Scientist: The starting design is a 67-residue minibinder against inorganic pyrophosphatase.

Target: MDLSRIPAQPKPGVLNVIIEIPAGSKNKYEFDKDLNAFALDRVLYASVQYPYDYGFIPNTLAEDGDPMDGMVIMDQPTFPGCIIPARPIGMLIMIDGGDRDEKLLCVPVKDPRYAHVKSLDDIAPHRLEEIAEFFRTYKNLEKKVTEIQGWQNADAVELFVNKCIAAYNR

Starting design: RSRLTPEERAAYERREDELYAQMYALYNEFMAKLIAGDASEADEREYLRRYRPREDALIDVQFALAQ

Computed backbone of the complex, before any changes:
């Protein structure tokens, strides 16, 4: 896989999310740059699973030195390495070990069931609660503390995305 | 099968093209400021004020074209 050939934003308002962890997975897969392959980072310690497809946006740089993280609402799971063109609609702000950790929430632009979704207000509130609860608790048995500070809207996401793209291209 | 007449479809397609062109222009101007380290909070607010309504309109146009 050649990440440099996958644009972060193939067109305005759309991101390419490279999926690492399919919805429903207890296995935390990660792309290993040294192996140039998806590898198992770990199996989650609790009886929990990722609520939706989860991965990263290539060719972006967040403050922690990694690409932006993104979750894509999928009614069926995809697979590690799948590229999903997705519209970001908000982001979850988490503090993980004292560090800010932004997680984009996106909808798949190629699924007509989500074609009308523009913002977090278009998502059933319980879905947002489930995502937040997953990230609040998923590391508890690993003896790691996470804190959820809340959701930021599409305006905040637009600025954050542009900053991470700009940082990568400096 | 489309619920749009050919004339209606053509009008929506022209509007989609217009919105993309405007959004690309706004995005490129703002991105250049971000890369240079020159984007102020006022620049951010002005960008959102101009870009986000066009993105919302684009979604509506694309939804109509999909019907």
């Amino acid at each position: 896989m050649d990440l440099s050939r996958i644009p972060a934003q193939p067109k305005p308002g759309v991101l390419n999310v490279i999926i690492e962890i399919p919805a429903g997975s207890k296995n935390k897969y990660e792309f290993d740059k040294d192996l140039n392959a998806f590898a198992l980072d770990r199996v989650l310690y609790a009886s929990v699973q990722y609520p939706y497809d989860y991965g990263f946006i290539p060719n972006t740089l967040a403050e922690d030195g990694d690409p932006m993280d993104g979750m894509v609402i999928m009614d069926q799971p995809t697979f590690p390495g799948c590229i999903i063109p997705a519209r970001p609609i908000g982001m979850l702000i988490m503090i993980d070990g004292g560090d800010r950790d932004e997680k984009l929430l996106c909808v798949p632009v190629k699924d007509p069931r989500y074609a009308h979704v523009k913002s977090l207000d278009d998502i059933a509130p319980h879905r947002l609660e489930e995502i937040a609860e997953f990230f609040r608790t998923y590391k508890n048995l690993e003896k790691k503390v996470t804190e959820i500070q809340g959701w930021q809207n599409a305006d905040a996401v637009e600025l954050f995305v542009n900053k991470c793209i700009a940082a990568y291209n400096r | 099968r489309s619920r749009l007449t050919p004339e209606e479809r053509a009008a929506y397609e022209r509007r989609e093209d217009e919105l993309y062109a405007q959004m690309y222009a706004l995005y490129n101007e703002f991105m250049a400021k971000l890369i240079a380290g020159d984007a102020s909070e006022a620049d951010e607010r002005e960008y959102l004020r101009r870009y986000r309504p066009r993105e919302d309109a684009l979604i509506d146009v694309q939804f109509a074209l999909a019907q």

How does it sit?

Colleague: Two binder helices lie across the target's helix from A154 to N169 and its loops around P12 and K118. All structures and binding effects here are predictions from computer models, not measurements.

Scientist: The binder's M31 packs against the target's N162, I165 and A166, and its R52 forms a salt bridge with target D155. Do M31V and R52E do anything to binding?

Colleague: Yes, they're predicted to weaken it greatly. No reliable pose emerges, so contacts can't explain it. Valine has less reach, and glutamate might repel D155.

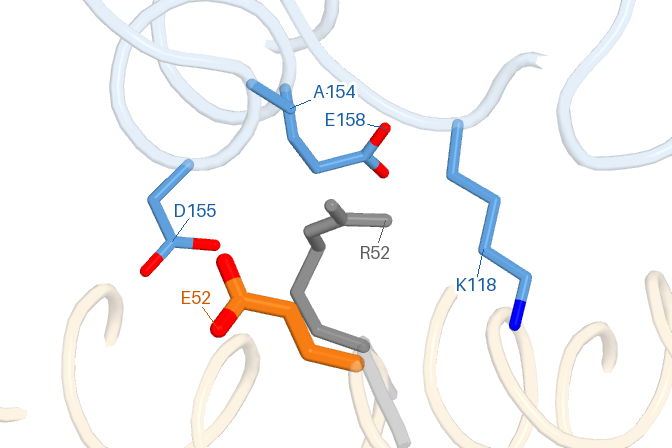
R52E near target K118, A154, D155 and E158, overlaid on the earlier pose, with the old side chain gray, the new orange and target residues blue. Here and below, any dashes link polar atoms that lie close in one sampled model; the discussion ignores those that don't recur across predictions.

Scientist: Binder I59 rests against target R87 and K118. Would pairing M31V with I59Q improve on the starting design?

Colleague: No, a large predicted setback. Q59 keeps those neighbors, but V31 reaches only N162. Lost nonpolar packing is a plausible cause, though either mutation could be responsible.

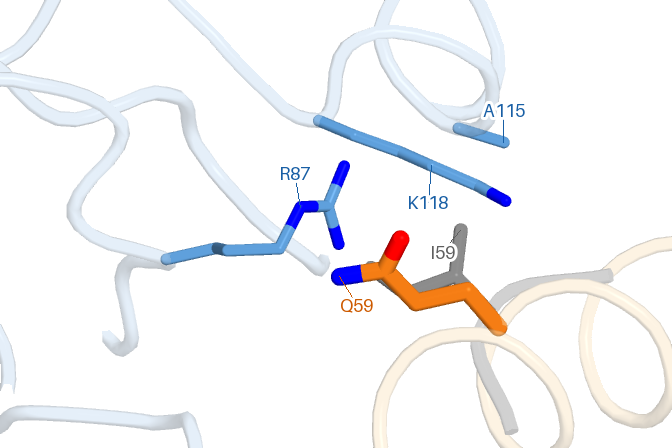
I59Q with target R87, A115 and K118.

Scientist: Assume M23R and Y51F are introduced. M23 touches target P12, while Y51 lies against E158 and hydrogen-bonds to G13's backbone. Is binding predicted to drop?

Colleague: No, it should stay about level. R23 still touches P12 and F51 still meets E158. The bond to G13 goes with the hydroxyl, suggesting it's dispensable.

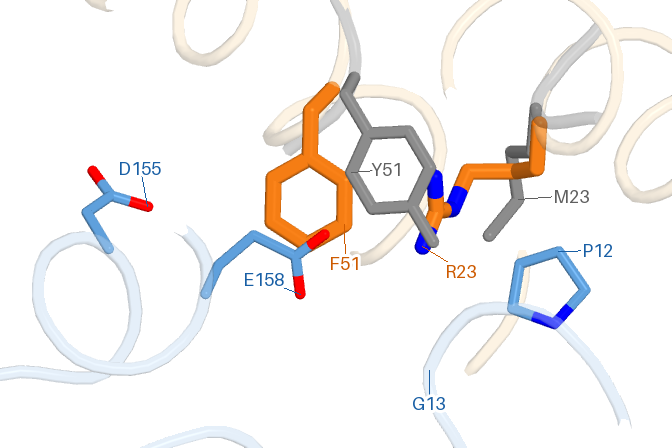
Y51F and M23R with target P12, G13, D155 and E158.

Scientist: L48 nestles among target D155, E158 and L159, and D56 touches K118, with a backbone hydrogen bond. Would you keep a candidate with L48A and D56N?

Colleague: Drop it; predicted binding suffers. N56 touches K118 without that bond, A48 loses steady contact, and binder Y47 leaves E158. Alanine probably leaves a gap where leucine fits.

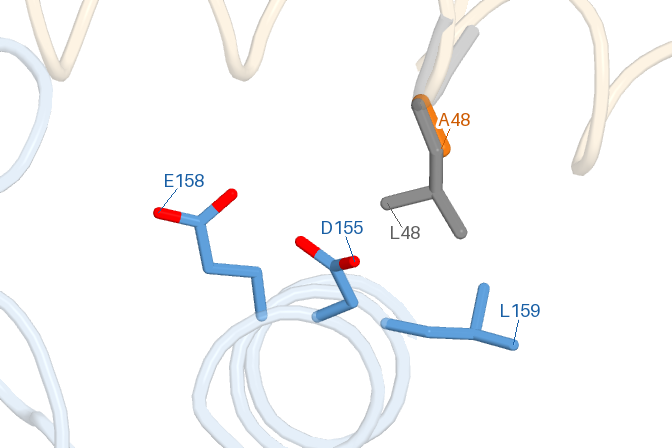
L48A with target D155, E158 and L159.

Scientist: Neither D38, in the binder's loop, nor A66, near its end, steadily touches the target. Can I order D38T with A66M without worrying about losing binding?

Colleague: Yes, binding is predicted to improve, making this the best design so far. T38 stays off the interface, while M66 reaches target P112 and A115. That added nonpolar contact is the likelier cause, though the mutations aren't separated.

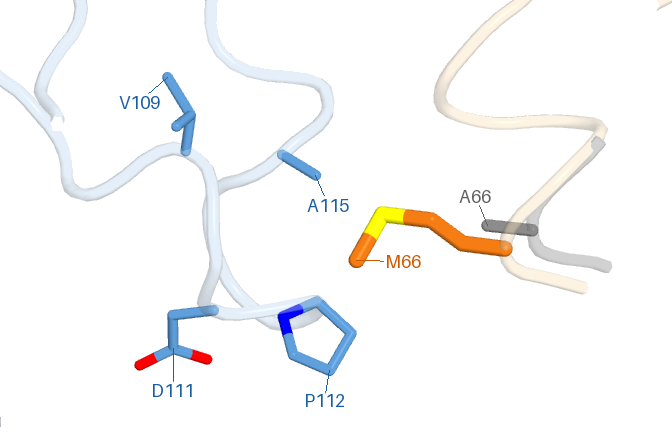
A66M with target V109, D111, P112 and A115.

Scientist: On that new background, Y24 leans on target P12 and F30 on L159. Do Y24H and F30T affect binding?

Colleague: Yes, they weaken it in the prediction. Neither new residue holds a steady contact, and binder L34 slips off K163 and A166. Smaller, more polar side chains probably cover these nonpolar spots poorly.

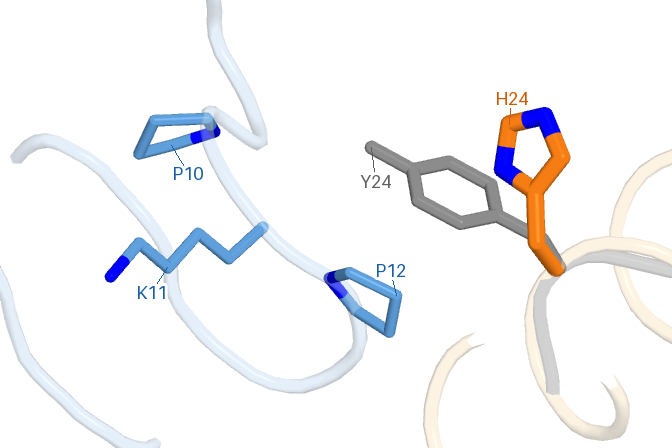
Y24H with target P10, K11 and P12.

Scientist: Y27 contacts target Q9 and N162, and I59 now touches H116 alongside R87 and K118. Would switching to Y27K with I59A be an improvement?

Colleague: No, a predicted setback. K27 hydrogen-bonds to Q9 and N162, touches P12 and pairs with E158. But A59 only grazes K118, and binder D60 loses its salt bridge there. The new polar bonds apparently don't offset the losses.

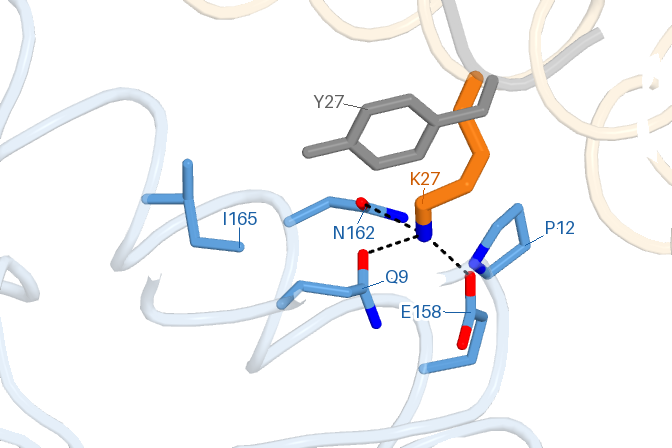
Y27K with target Q9, P12, E158, N162 and I165.

Scientist: E44 touches target L159 and forms a salt bridge with K163; M66 covers P112 and A115. With E44D and M66I, is binding predicted to fall?

Colleague: No, it stays roughly level, so neither is carried forward. D44 keeps L159 but loses the bridge, and I66 keeps only P112. Both positions seem to tolerate shorter relatives.

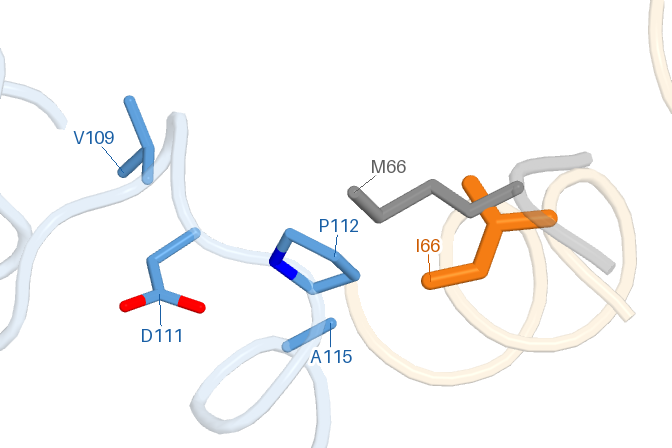
M66I with target V109, D111, P112 and A115.

Scientist: Take E44I and L48R, replacing the partner of target K163 and the leucine among D155, E158 and L159. Keep or drop?

Colleague: Drop it; modelled binding suffers. I44 retains L159, but R48 touches only D155, and binder F30 loses L159. Despite the nearby acids, position 48 seems to favor leucine's packing over a positive charge.

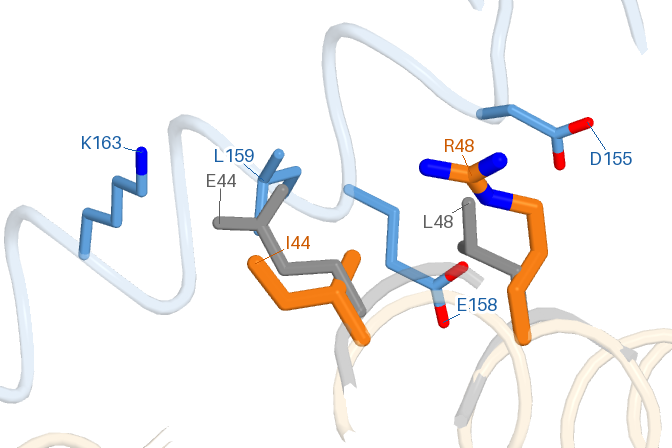
L48R and E44I with target D155, E158, L159 and K163.

Scientist: F30 sits on target L159, and L34 spans N162, K163 and A166. Is F30Q with L34A safe to order?

Colleague: No, predicted binding drops sharply. Q30 just brushes N162, and A34 has only a backbone hydrogen bond to R170. Together they likely strip much of the hydrophobic cover from the target helix.

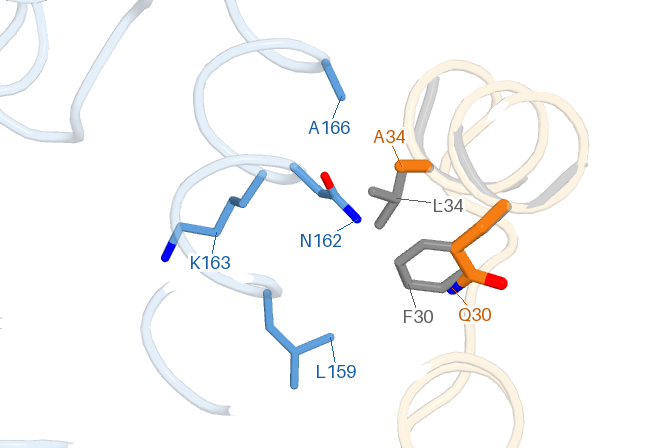
L34A and F30Q with target L159, N162, K163 and A166.

Scientist: Y27 meets target Q9 and N162, and Y51 meets G13 and E158. Do Y27L and Y51F change binding?

Colleague: Yes, they're predicted to strengthen it, giving a new best design so far. L27 shifts onto P12, F51 touches P12 and E158, and binder Y24 hydrogen-bonds to P10's backbone. Nonpolar groups enclosing the proline may explain it. Y51F was neutral alongside M23R, so Y27L or the pairing may matter.

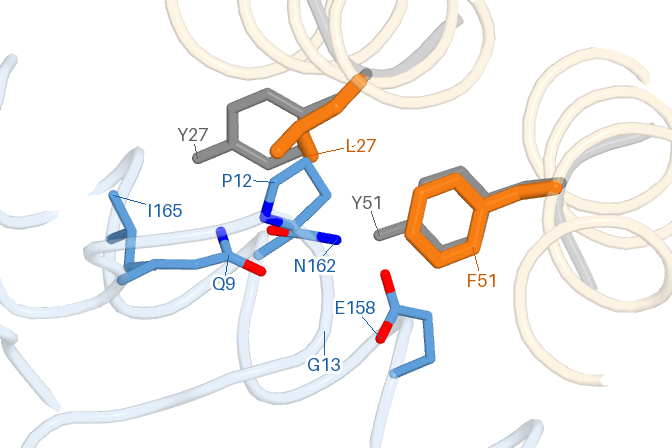
Y51F and Y27L with target Q9, P12, G13, E158, N162 and I165.

Scientist: F30 still touches target L159, while I35 touches A166 and makes a backbone hydrogen bond to R170. Would F30W with I35V beat the best design so far?

Colleague: No, it's a large setback in the prediction. W30 touches L159 and N162, and V35 keeps A166 without the R170 bond. Those small shifts don't explain such a loss; tryptophan may be too bulky.

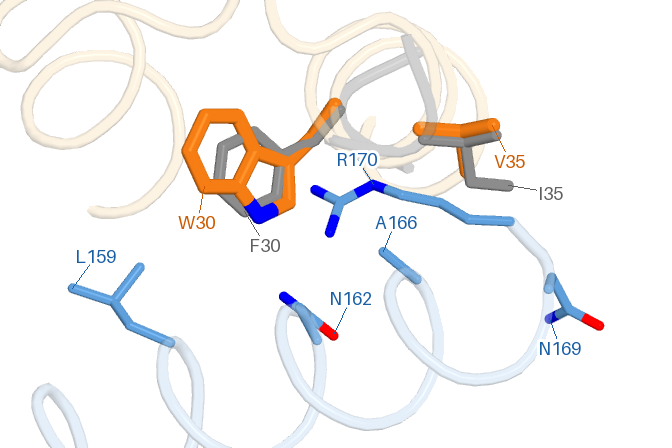
I35V and F30W with target L159, N162, A166, N169 and R170.

Scientist: Y20 lies against target K11 and P12, and F51 against P12 and E158. Suppose we introduce Y20M and F51R. Does predicted binding drop?

Colleague: No, it stays about level, and the best design so far stands. M20 keeps P12, while R51 gives up P12 and gains a salt bridge with E158, perhaps an even trade.

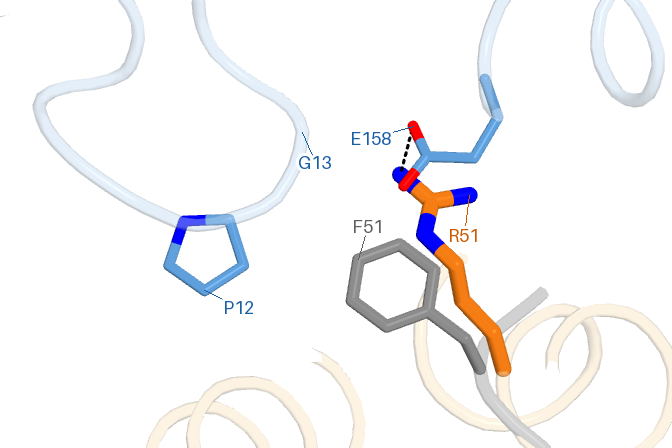
F51R with target P12, G13 and E158.

Scientist: M31 covers target N162, I165 and A166, and I59 covers R87, H116 and K118. Would you keep M31T with I59N?

Colleague: Drop it; predicted binding suffers badly. T31 hardly reaches N162, and N59 retains only K118. Both sites probably need nonpolar bulk, since even charged residues like lysine offer carbon chains to pack against.

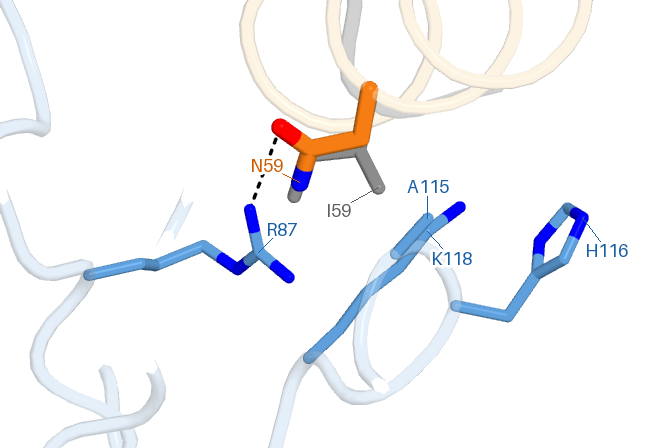
I59N with target R87, A115, H116 and K118.

Scientist: R52 pairs with target D155, and I59 sits among R87, H116 and K118. Can I order R52K with I59E without losing binding?

Colleague: No, expect a steep drop. K52 scarcely contacts D155, E59 touches only K118, and binder D60 loses its bridge to K118. Suitable charges apparently can't replace arginine's reach and isoleucine's fit.

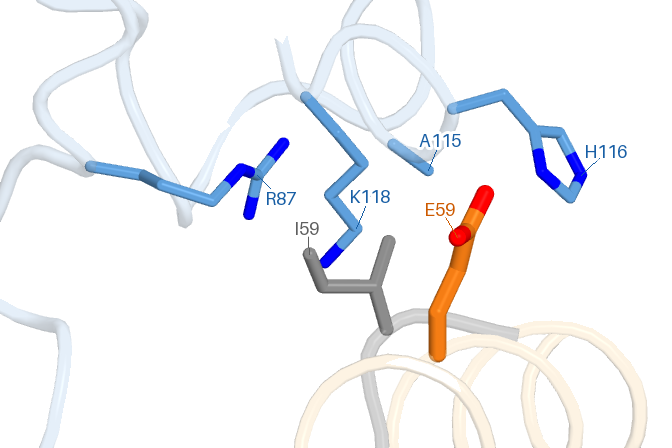
I59E with target R87, A115, H116 and K118.

Scientist: E44 meets target L159 and K163, and Y47 packs against and hydrogen-bonds to E158. What do E44I and Y47E do to binding?

Colleague: They're predicted to weaken it greatly. The binder adopts a different pose, with I44 on D155 and E47 on L159. Replacing a ring with an acid beside E158 may cause repulsion.

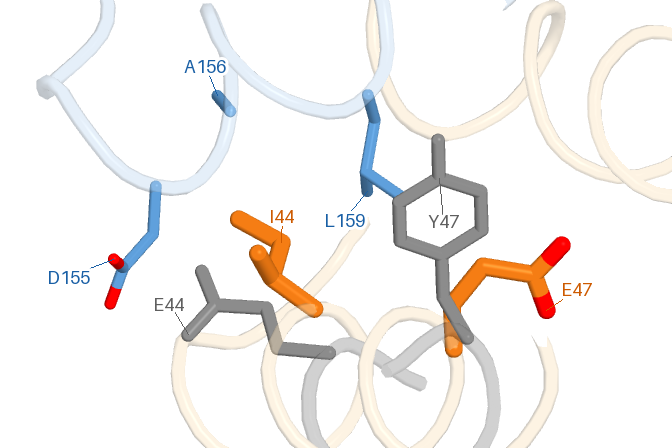
E44I and Y47E with target D155, A156 and L159, with the earlier binder overlaid on the variant's pose.

Scientist: Which design comes out best overall?

Colleague: The one carrying Y27L, D38T, Y51F and A66M. It has a confidently modelled interface and is predicted to bind better than the start.

Final design: RSRLTPEERAAYERREDELYAQMYALLNEFMAKLIAGTASEADEREYLRRFRPREDALIDVQFALMQ

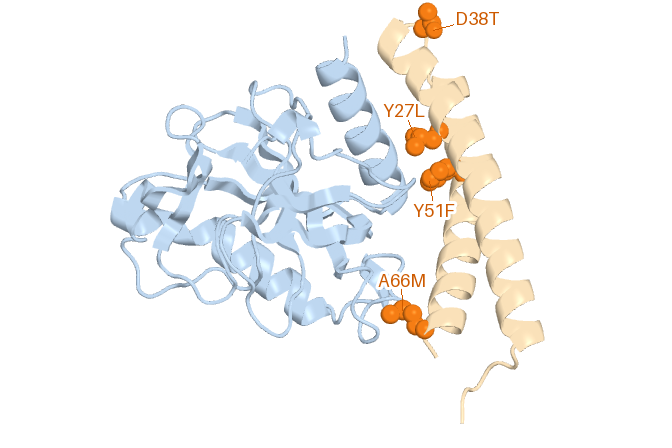
The final complex, with the target pale blue, the binder pale orange and side chains that differ from the start as orange spheres.

Scientist: So what does this target want from a binder?

Colleague: The predictions favor broad nonpolar packing, though paired mutations leave individual credit uncertain. Binder F30, M31, L34, I35 and L48 cover the target helix, with Y47 against E158. Y24, L27 and F51 surround target P12, I59 fits among R87, H116 and K118, and a sizeable nonpolar residue at 66 reaches P112.

Among the binder's charges, the predictions favor keeping R52 opposite target D155 and D60 opposite K118, while E44's salt bridge seems optional. Positions 20, 23 and 51 tolerate some variety. Avoid small or polar replacements at 24, 30, 31, 34, 48 and 59, and be wary of extra bulk at 30 or an acid at 47 or 52.